# Designing a minibinder against a DUF4364 family protein

The target, a DUF4364 family protein: MFQSINELATNKLILLYLISKIKMPLSHAQITQFIMERAYMDYFSLQQYLTELIDANLIVSQQENHKTRYIIANKGITTLEYFINRIPENIRLEIDEYIKKNRQQLKKELEITAEYIPEKHSEYMVHCKVKENDITLMDLQLSVASKEQAKKICENWRRNAQNLYGSILSSLIQNPPDE

The starting minibinder: MEELSEEELQRRYERAAYGYFLEKVFGPDALLRILNGEVSDEELRRRVREAKELAERFLEEERRRRQ

Here is the predicted structure of the unmutated complex.
Amino acid sequence: MFQSINELATNKLILLYLISKIKMPLSHAQITQFIMERAYMDYFSLQQYLTELIDANLIVSQQENHKTRYIIANKGITTLEYFINRIPENIRLEIDEYIKKNRQQLKKELEITAEYIPEKHSEYMVHCKVKENDITLMDLQLSVASKEQAKKICENWRRNAQNLYGSILSSLIQNPPDE
Amino acid sequence: MEELSEEELQRRYERAAYGYFLEKVFGPDALLRILNGEVSDEELRRRVREAKELAERFLEEERRRRQ
Repeated sequence: MFQSINELATNKLILLYLISKIKMPLSHAQITQFIMERAYMDYFSLQQYLTELIDANLIVSQQENHKTRYIIANKGITTLEYFINRIPENIRLEIDEYIKKNRQQLKKELEITAEYIPEKHSEYMVHCKVKENDITLMDLQLSVASKEQAKKICENWRRNAQNLYGSILSSLIQNPPDE
Repeated sequence: MEELSEEELQRRYERAAYGYFLEKVFGPDALLRILNGEVSDEELRRRVREAKELAERFLEEERRRRQ
């Protein structure tokens, strides 16, 4: 129950780092398994910290088929960028290794497609899609004015779909800035 | 060469400088305040901009000293 102020901040950063590294929604079960296997924090602290990170707008959650998934928000990315050195190096290496192994497995379960079709008046319709286990996660249709733009969008999507999906999802879920 | 390349050492130095100045512009509890939701998105962006400007000026000064 009792944790030092420095330990509390470090544990929240560990969660933020883990959630950030995959660049796609990460399930509650996956987070729990990783954290408990390594005993970074106890189960009740983990649940409390996830709730507090959501309330602080550092991560966002989504529900799909009775499963909770998490993705890092822009505020979380900025926080991690400036305070990453507060996370012990050995822990960062353990997380990086875990993500590397699981990313290869997750990539096998993802279907990423991008294509473009000419339309009227020299316009191009770009169609970018990512699926997980036959479930469409995102399906984007964009009209662009040049073939070169269409090609670049498709190339970037194929190369970076996980990051793009995560960034778009995070932006759409977050509250707009106060102006 | 030691354990780290010059480029890796420079990146670590620059990252440390940005963190140092962010703590200076926010105060001693910057990270905890952010993690506890006590800092708005707009305040965070503003403080980050301030810290970045200070860090870049510091790093430019350091480069001139080394030629």

Every structure and every effect on binding described here is computed, with nothing measured.

## The second helix and its neighbors

Our first round makes two substitutions in the binder, Leu35Val/Gly37Ser. Leu35 rests against the target's Ala9 and Lys12, while Gly37, in the following loop, only grazes target Ala56. The pair is predicted to impair binding. Val35 keeps its partners and adds target Leu58, and Ser37 hydrogen-bonds to the backbone of Ala56. But the binder's first helix loses packing against target Phe83 and Ile84, which may outweigh those local gains. The starting design remains the current lead.

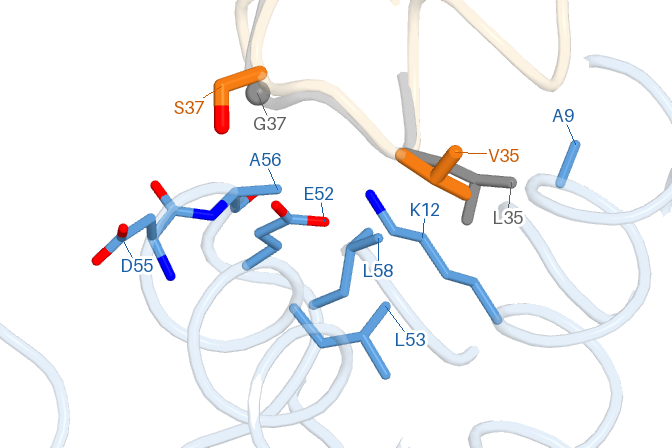
Leu35Val/Gly37Ser near target Ala9, Lys12, Ala56 and Leu58, with old side chains in gray, new ones in orange and target residues in blue. Only one of the repeated predictions is pictured each time, with dashes for its possible hydrogen bonds; some don't hold up in repeat predictions, and the text doesn't count them.

Next comes Arg15Met/Leu22Pro/Leu31Tyr. Arg15 lies on the target's Ile84, Leu22 on its Tyr82 and Phe83, and Leu31 among its Ala9, Leu13, Phe83 and Arg86. This combination is predicted to be severely damaging, and no reliable bound arrangement emerges. Proline may break the first helix, or tyrosine may crowd a site that held leucine. We cannot apportion the blame, and we keep none of the three.

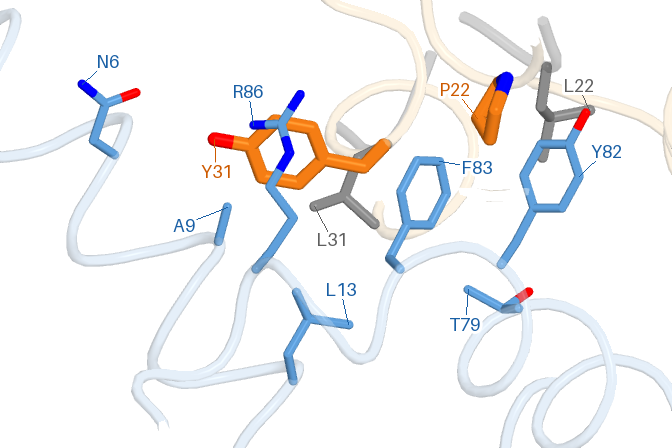
Leu22Pro and Leu31Tyr beside target Ala9, Leu13, Tyr82, Phe83 and Arg86.

## Along the target helix from Lys75 to Phe83

Round three is Tyr18Lys/Leu44Phe. Tyr18 leans on target Tyr82, and Leu44, in the binder's third helix, on target Lys75 and Thr78. The pair comes out ahead in the prediction and becomes the current lead. Lys18 still lies along Tyr82, and its charged tip forms a salt bridge with target Glu81. Phe44 covers the leucine's partners with a broader side chain, and binder Asp41 gains a hydrogen bond to target Asn57. Either substitution could be responsible.

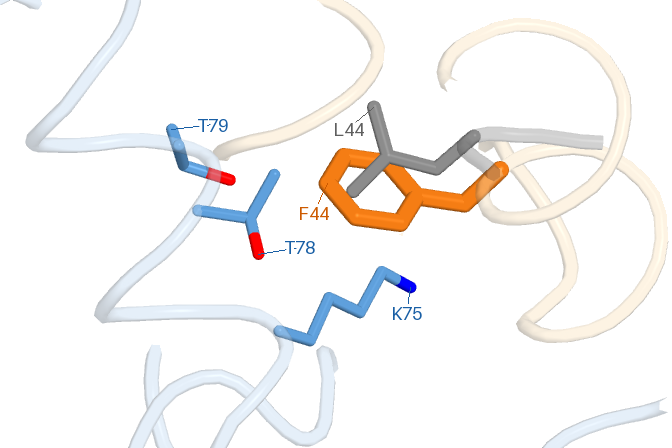
Leu44Phe next to target Lys75, Thr78 and Thr79.

Now consider Val39Gln/Glu42Asn. Val39 makes a backbone hydrogen bond to the target's Lys75, and Glu42 has no lasting partner on the target. The pair is predicted to be tolerated, with no real gain, so the lead stays. Gln39 only brushes Lys75, and Asn42 remains unengaged. Apparently that loop hydrogen bond can be spared here.

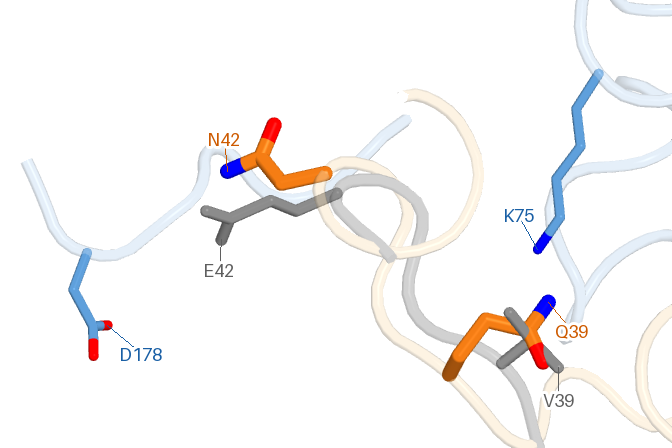
Val39Gln/Glu42Asn with target Lys75 and Asp178.

With Leu22Ser/Phe44Ile, we change the leucine on target Tyr82 and Phe83 and the phenylalanine on target Lys75 and Thr78. This is expected to hurt badly, and we drop it. The calculation finds no convincing way to seat the binder. Both side chains shrink, so a plausible reading is that two helices lose hydrophobic support at once.

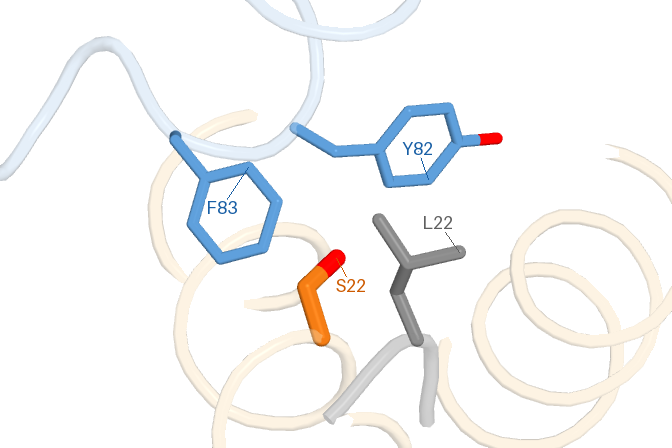
Leu22Ser facing target Tyr82 and Phe83.

## Around the target's Tyr82 and Phe83

Round six tries Gly19Thr/Leu22Met. Gly19 scarcely reaches target Tyr82, while Leu22 sits against that ring and Phe83. The pair is favored by the calculation, and we carry it forward. Thr19 hydrogen-bonds to the target's Tyr82 backbone and to Asn85, and it meets Phe83. Met22 retains both aromatic partners. A small polar side chain seems to use space that glycine left empty, though the flexible methionine may contribute too.

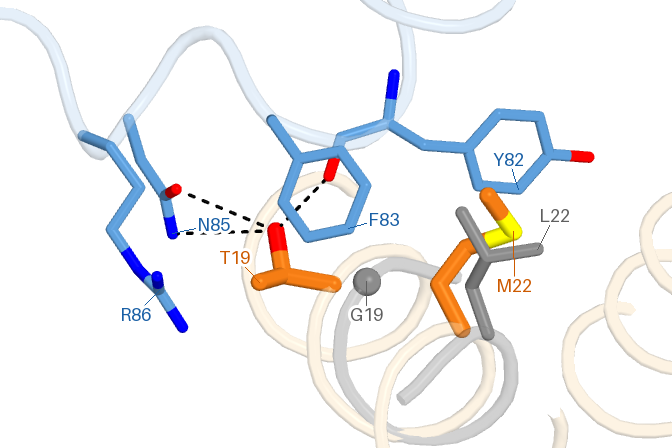
Gly19Thr/Leu22Met beside target Tyr82, Phe83, Asn85 and Arg86.

Then we take Leu31Phe alone, at the position surrounded by target Ala9, Leu13, Phe83 and Arg86. It comes out behind in the prediction and is set aside. The ring touches the same residues, but the binder's first helix lets go in several places: Arg12 from target Glu89, Arg15 from Ile84, and Thr19 from Phe83. The extra bulk probably shifts how the binder sits.

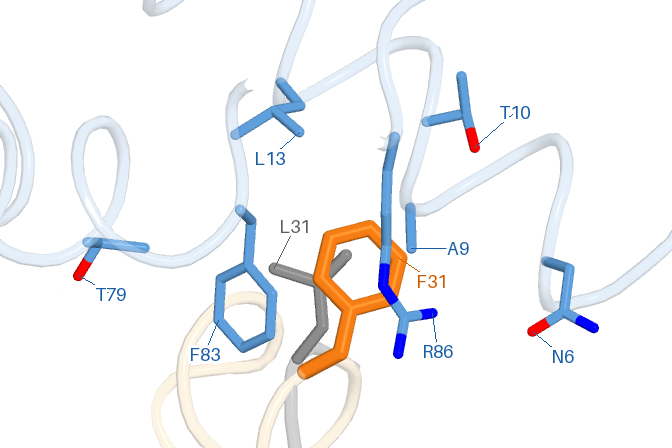
Leu31Phe among target Ala9, Leu13, Thr79, Phe83 and Arg86.

What about Met22Ser, replacing the methionine that lies across target Tyr82 and Phe83? It is predicted to impair binding, so methionine stays. Serine still contacts both rings, and binder Ala30 and Ile34 now reach Phe83, while Thr19 loses it. The likely lesson is that touching the same residues is not enough: a short polar side chain buries much less aromatic surface.

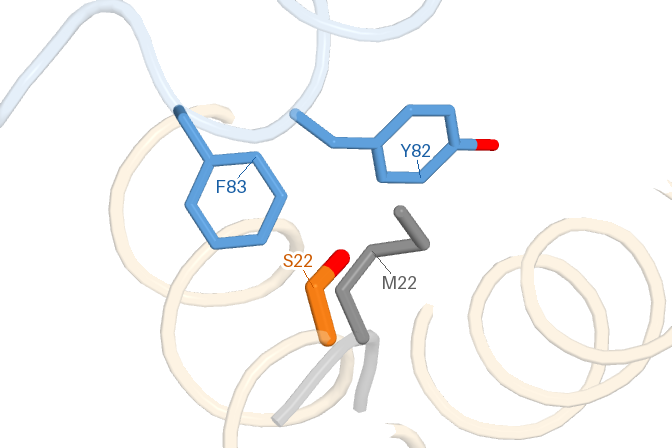
Met22Ser against target Tyr82 and Phe83.

Round nine combines Thr19Val/Val39Tyr/Arg45Tyr. Thr19 hydrogen-bonds to target Tyr82 and Asn85, Val39 bonds through its backbone to target Lys75, and Arg45 pairs with target Asp178. The prediction comes out about level, and the lead is unchanged. Val19, lacking a hydroxyl, loses those hydrogen bonds, and the binder's salt bridges to Glu81 and Glu89 also go. Tyr39 keeps its backbone bond, while Tyr45 lies against target Lys75 and Pro177 and bonds to the Lys75 backbone. Gains and losses may simply cancel.

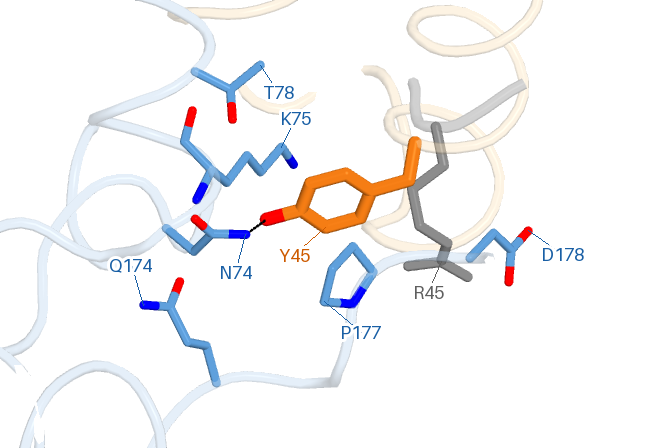
Arg45Tyr near target Lys75, Thr78, Pro177 and Asp178.

## Where the first and second helices meet the target

We turn to Met22Thr/Leu35Asn. Met22 covers target Tyr82 and Phe83. Leu35 rests on target Ala9 and Lys12, with a backbone hydrogen bond to the lysine. The calculation strongly disfavors the pair, and we discard it. Thr22 still touches both rings, and Asn35 stays against Lys12 and bonds to the Ala9 backbone. Yet two hydrophobic side chains have become more polar, and burying them probably costs more than that bond repays.

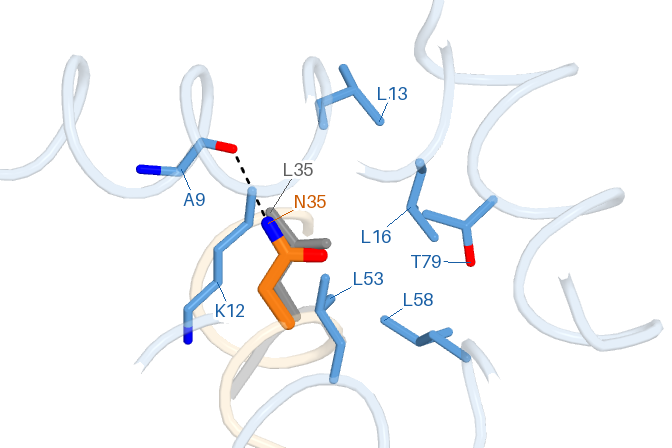
Leu35Asn among target Ala9, Lys12, Leu13 and Leu58.

In Glu23Lys/Ile34Leu, the outgoing glutamate touches target Phe83 and forms a salt bridge with Arg86, and the isoleucine sits on target Thr79. The change is expected to hurt and is not kept. Leu34 holds on to Thr79, but Lys23 finds no stable partner, and binder Arg12 and Arg45 lose their salt bridges too. Reversing the charge beside the target's arginine is the likelier cause, although it is not tested alone.

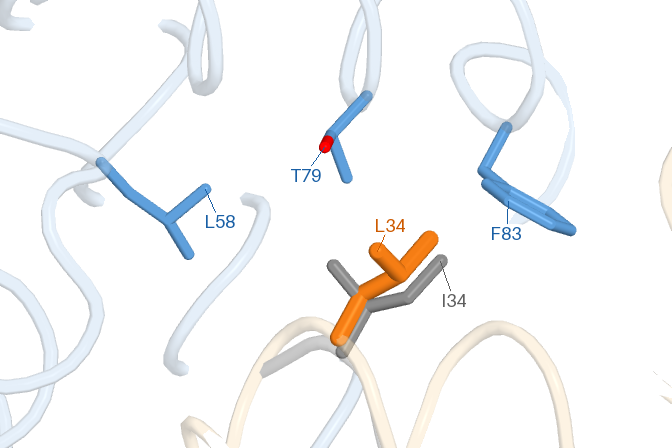
Ile34Leu with target Leu58, Thr79 and Phe83.

Round twelve, Lys18Arg/Glu23Asn, changes the lysine paired with target Glu81 and the glutamate paired with target Arg86. It is disfavored by the calculation, so both originals stay. Arg18 lies on target Tyr82 without bridging to Glu81, and neutral Asn23 makes only glancing contact with Phe83. The loss of both salt bridges is a reasonable explanation. Notice that keeping the charge at position 18 does not guarantee keeping the interaction.

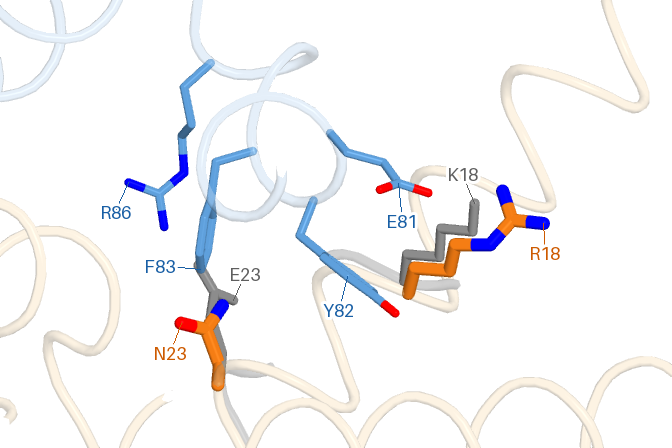
Lys18Arg/Glu23Asn near target Glu81, Tyr82, Phe83 and Arg86.

## The charged edges and the first helix

Arg45Lys replaces the third-helix arginine that pairs with target Asp178. The predicted effect is neutral, and we stay with the current lead. Lys45 makes no persistent contact with the target, which suggests that this peripheral salt bridge contributes little.

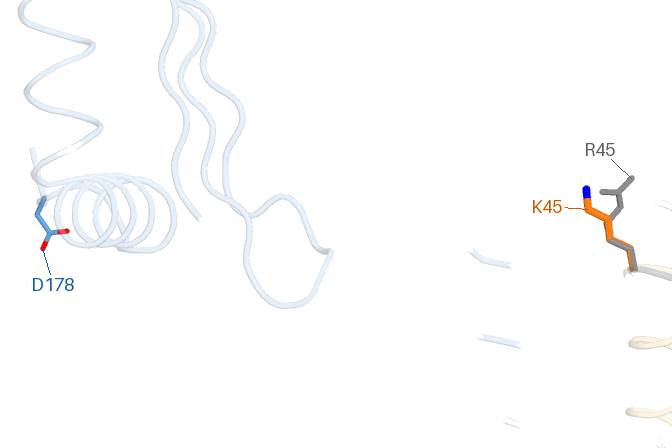
Arg45Lys beside target Asp178.

At the other edge we try Arg15Glu. Arg15 lies on target Ile84, with its positive charge close to the target's Arg92. This substitution is predicted to improve binding and gives us a new lead. Glu15 keeps the Ile84 contact and forms a salt bridge with Arg92. Nearby, binder Arg11 pairs with target Glu89, though it also approaches Arg92, and Thr19 adds a backbone-to-backbone hydrogen bond with target Tyr82. The substitution stands alone, so it earns the credit, probably by turning repulsion into attraction.

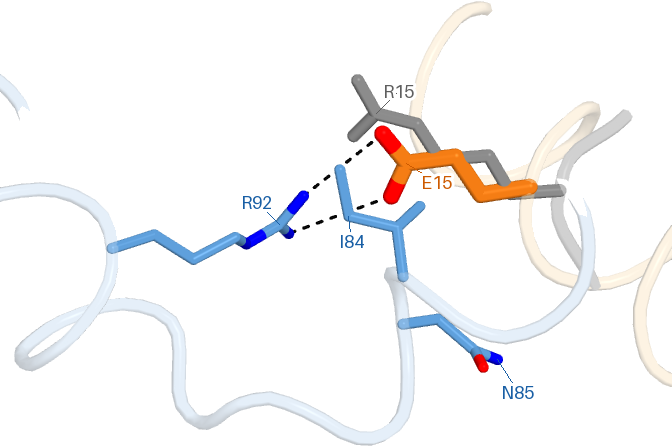
Arg15Glu with target Ile84, Asn85 and Arg92.

Round fifteen is Tyr13Leu/Thr19Ser/Phe26Met. Tyr13 and Phe26 have no regular contact with the target, while Thr19 engages its Tyr82, Phe83 and Asn85. The trio is predicted to be advantageous, and all three enter the lead. Ser19 keeps the backbone bond to Tyr82, the Phe83 contact and the bond to Asn85, but gives up threonine's additional bond to the Tyr82 backbone. Leu13 and Met26 stay off the target, and binder Val48 regains Tyr82. These contacts do not clearly explain the gain, which might come from packing within the binder.

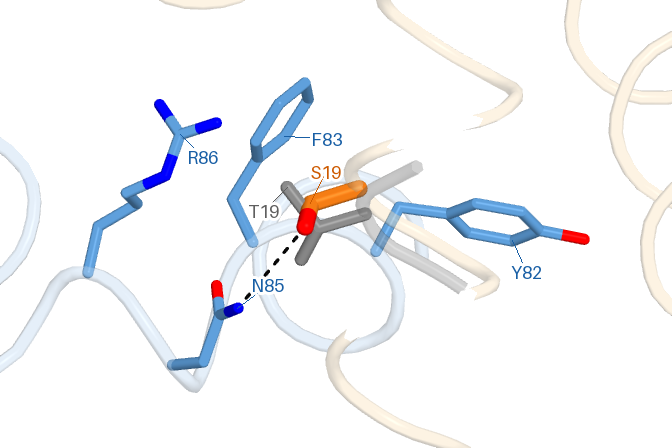
Thr19Ser next to target Tyr82, Phe83, Asn85 and Arg86.

Next is Glu23Lys/Gly37Leu/Asp41Thr. Glu23 pairs with target Arg86, Gly37 skims target Ala56, and Asp41 both hydrogen-bonds to target Asn57 and bridges to Lys75. This set falls far behind in the prediction and is dropped. Leu37 does settle onto Ala56, but Lys23 and Thr41 lose their hold, and binder Ser19 loses its Phe83 contact and its backbone bond to Tyr82. Removing acidic anchors from two helices is a likely cause, and replacing a flexible loop glycine may add strain.

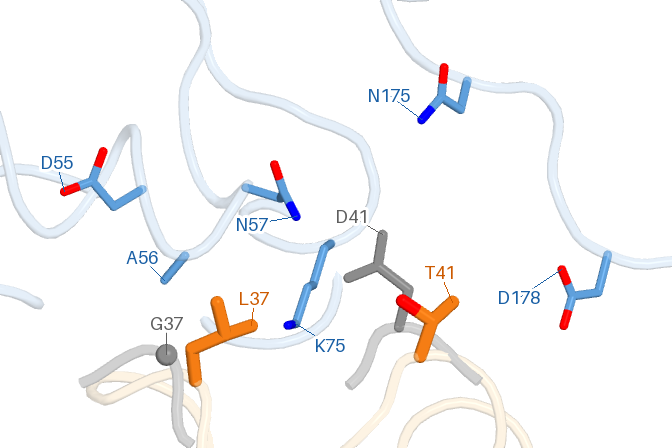
Gly37Leu and Asp41Thr near target Ala56, Asn57 and Lys75.

Round seventeen tries Glu15Asp/Val39Leu. Glu15 touches target Ile84 and pairs with Arg92, and Val39 has its backbone bond to target Lys75. The pair is predicted to be tolerated without advantage, so the lead stands. The shorter Asp15 keeps Ile84 but loses the salt bridge, and Leu39 only brushes Lys75. Perhaps, then, removing the positive charge at position 15 matters more than the bridge itself.

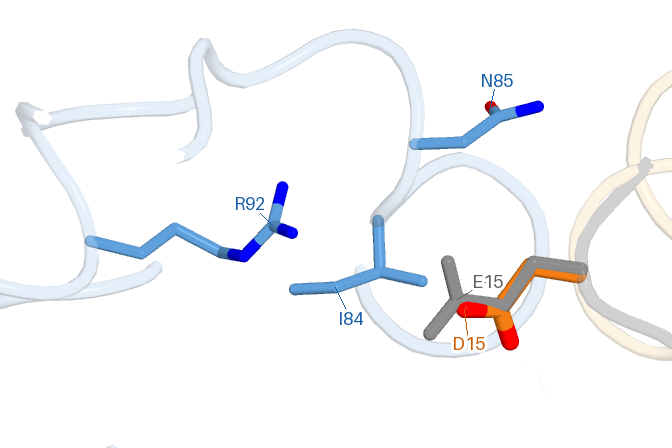
Glu15Asp with target Ile84, Asn85 and Arg92.

## The whole interface

The best design overall is the lead from round fifteen: MEELSEEELQRRLEEAAKSYFMEKVMGPDALLRILNGEVSDEEFRRRVREAKELAERFLEEERRRRQ

Relative to the start, it carries Tyr13Leu/Arg15Glu/Tyr18Lys/Gly19Ser/Leu22Met/Phe26Met/Leu44Phe. It comes out far ahead in the prediction, and its interface is modelled with confidence.

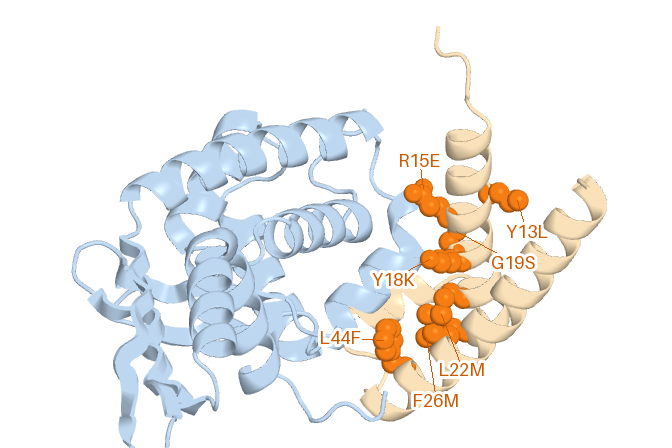
The final complex, with the target in pale blue, the binder in pale orange and the side chains that differ from the start as orange spheres.

So what does this target want from a binder? The predictions favor a hydrophobic center: methionine or leucine at binder position 22 over target Tyr82 and Phe83, leucine at 31 between Ala9 and Phe83, and leucine at 35 against Ala9 and Lys12. Binder Ile34, Phe44 and Val48 extend that packing along the target helix bearing Lys75, Thr78, Thr79 and Tyr82. At position 19, the favored designs carry a small hydroxyl side chain that reaches target Asn85.

Around this center, the predictions favor matching charges: an acid at binder position 15 near target Arg92, lysine at 18 for Glu81, glutamate at 23 for Arg86, and aspartate at 41 for Lys75 and Asn57. Of these, only position 15 is tested alone. Binder positions 39, 42 and 45 appear permissive.

The calculations argue against small polar residues or proline at 22, an aromatic ring at 31, and positive charges facing the target's Arg86 or Arg92. Designs that shorten Leu35 or lose Glu23 also fall behind, though always alongside other substitutions. A new contact at the edge is not expected to make up for disturbing the center.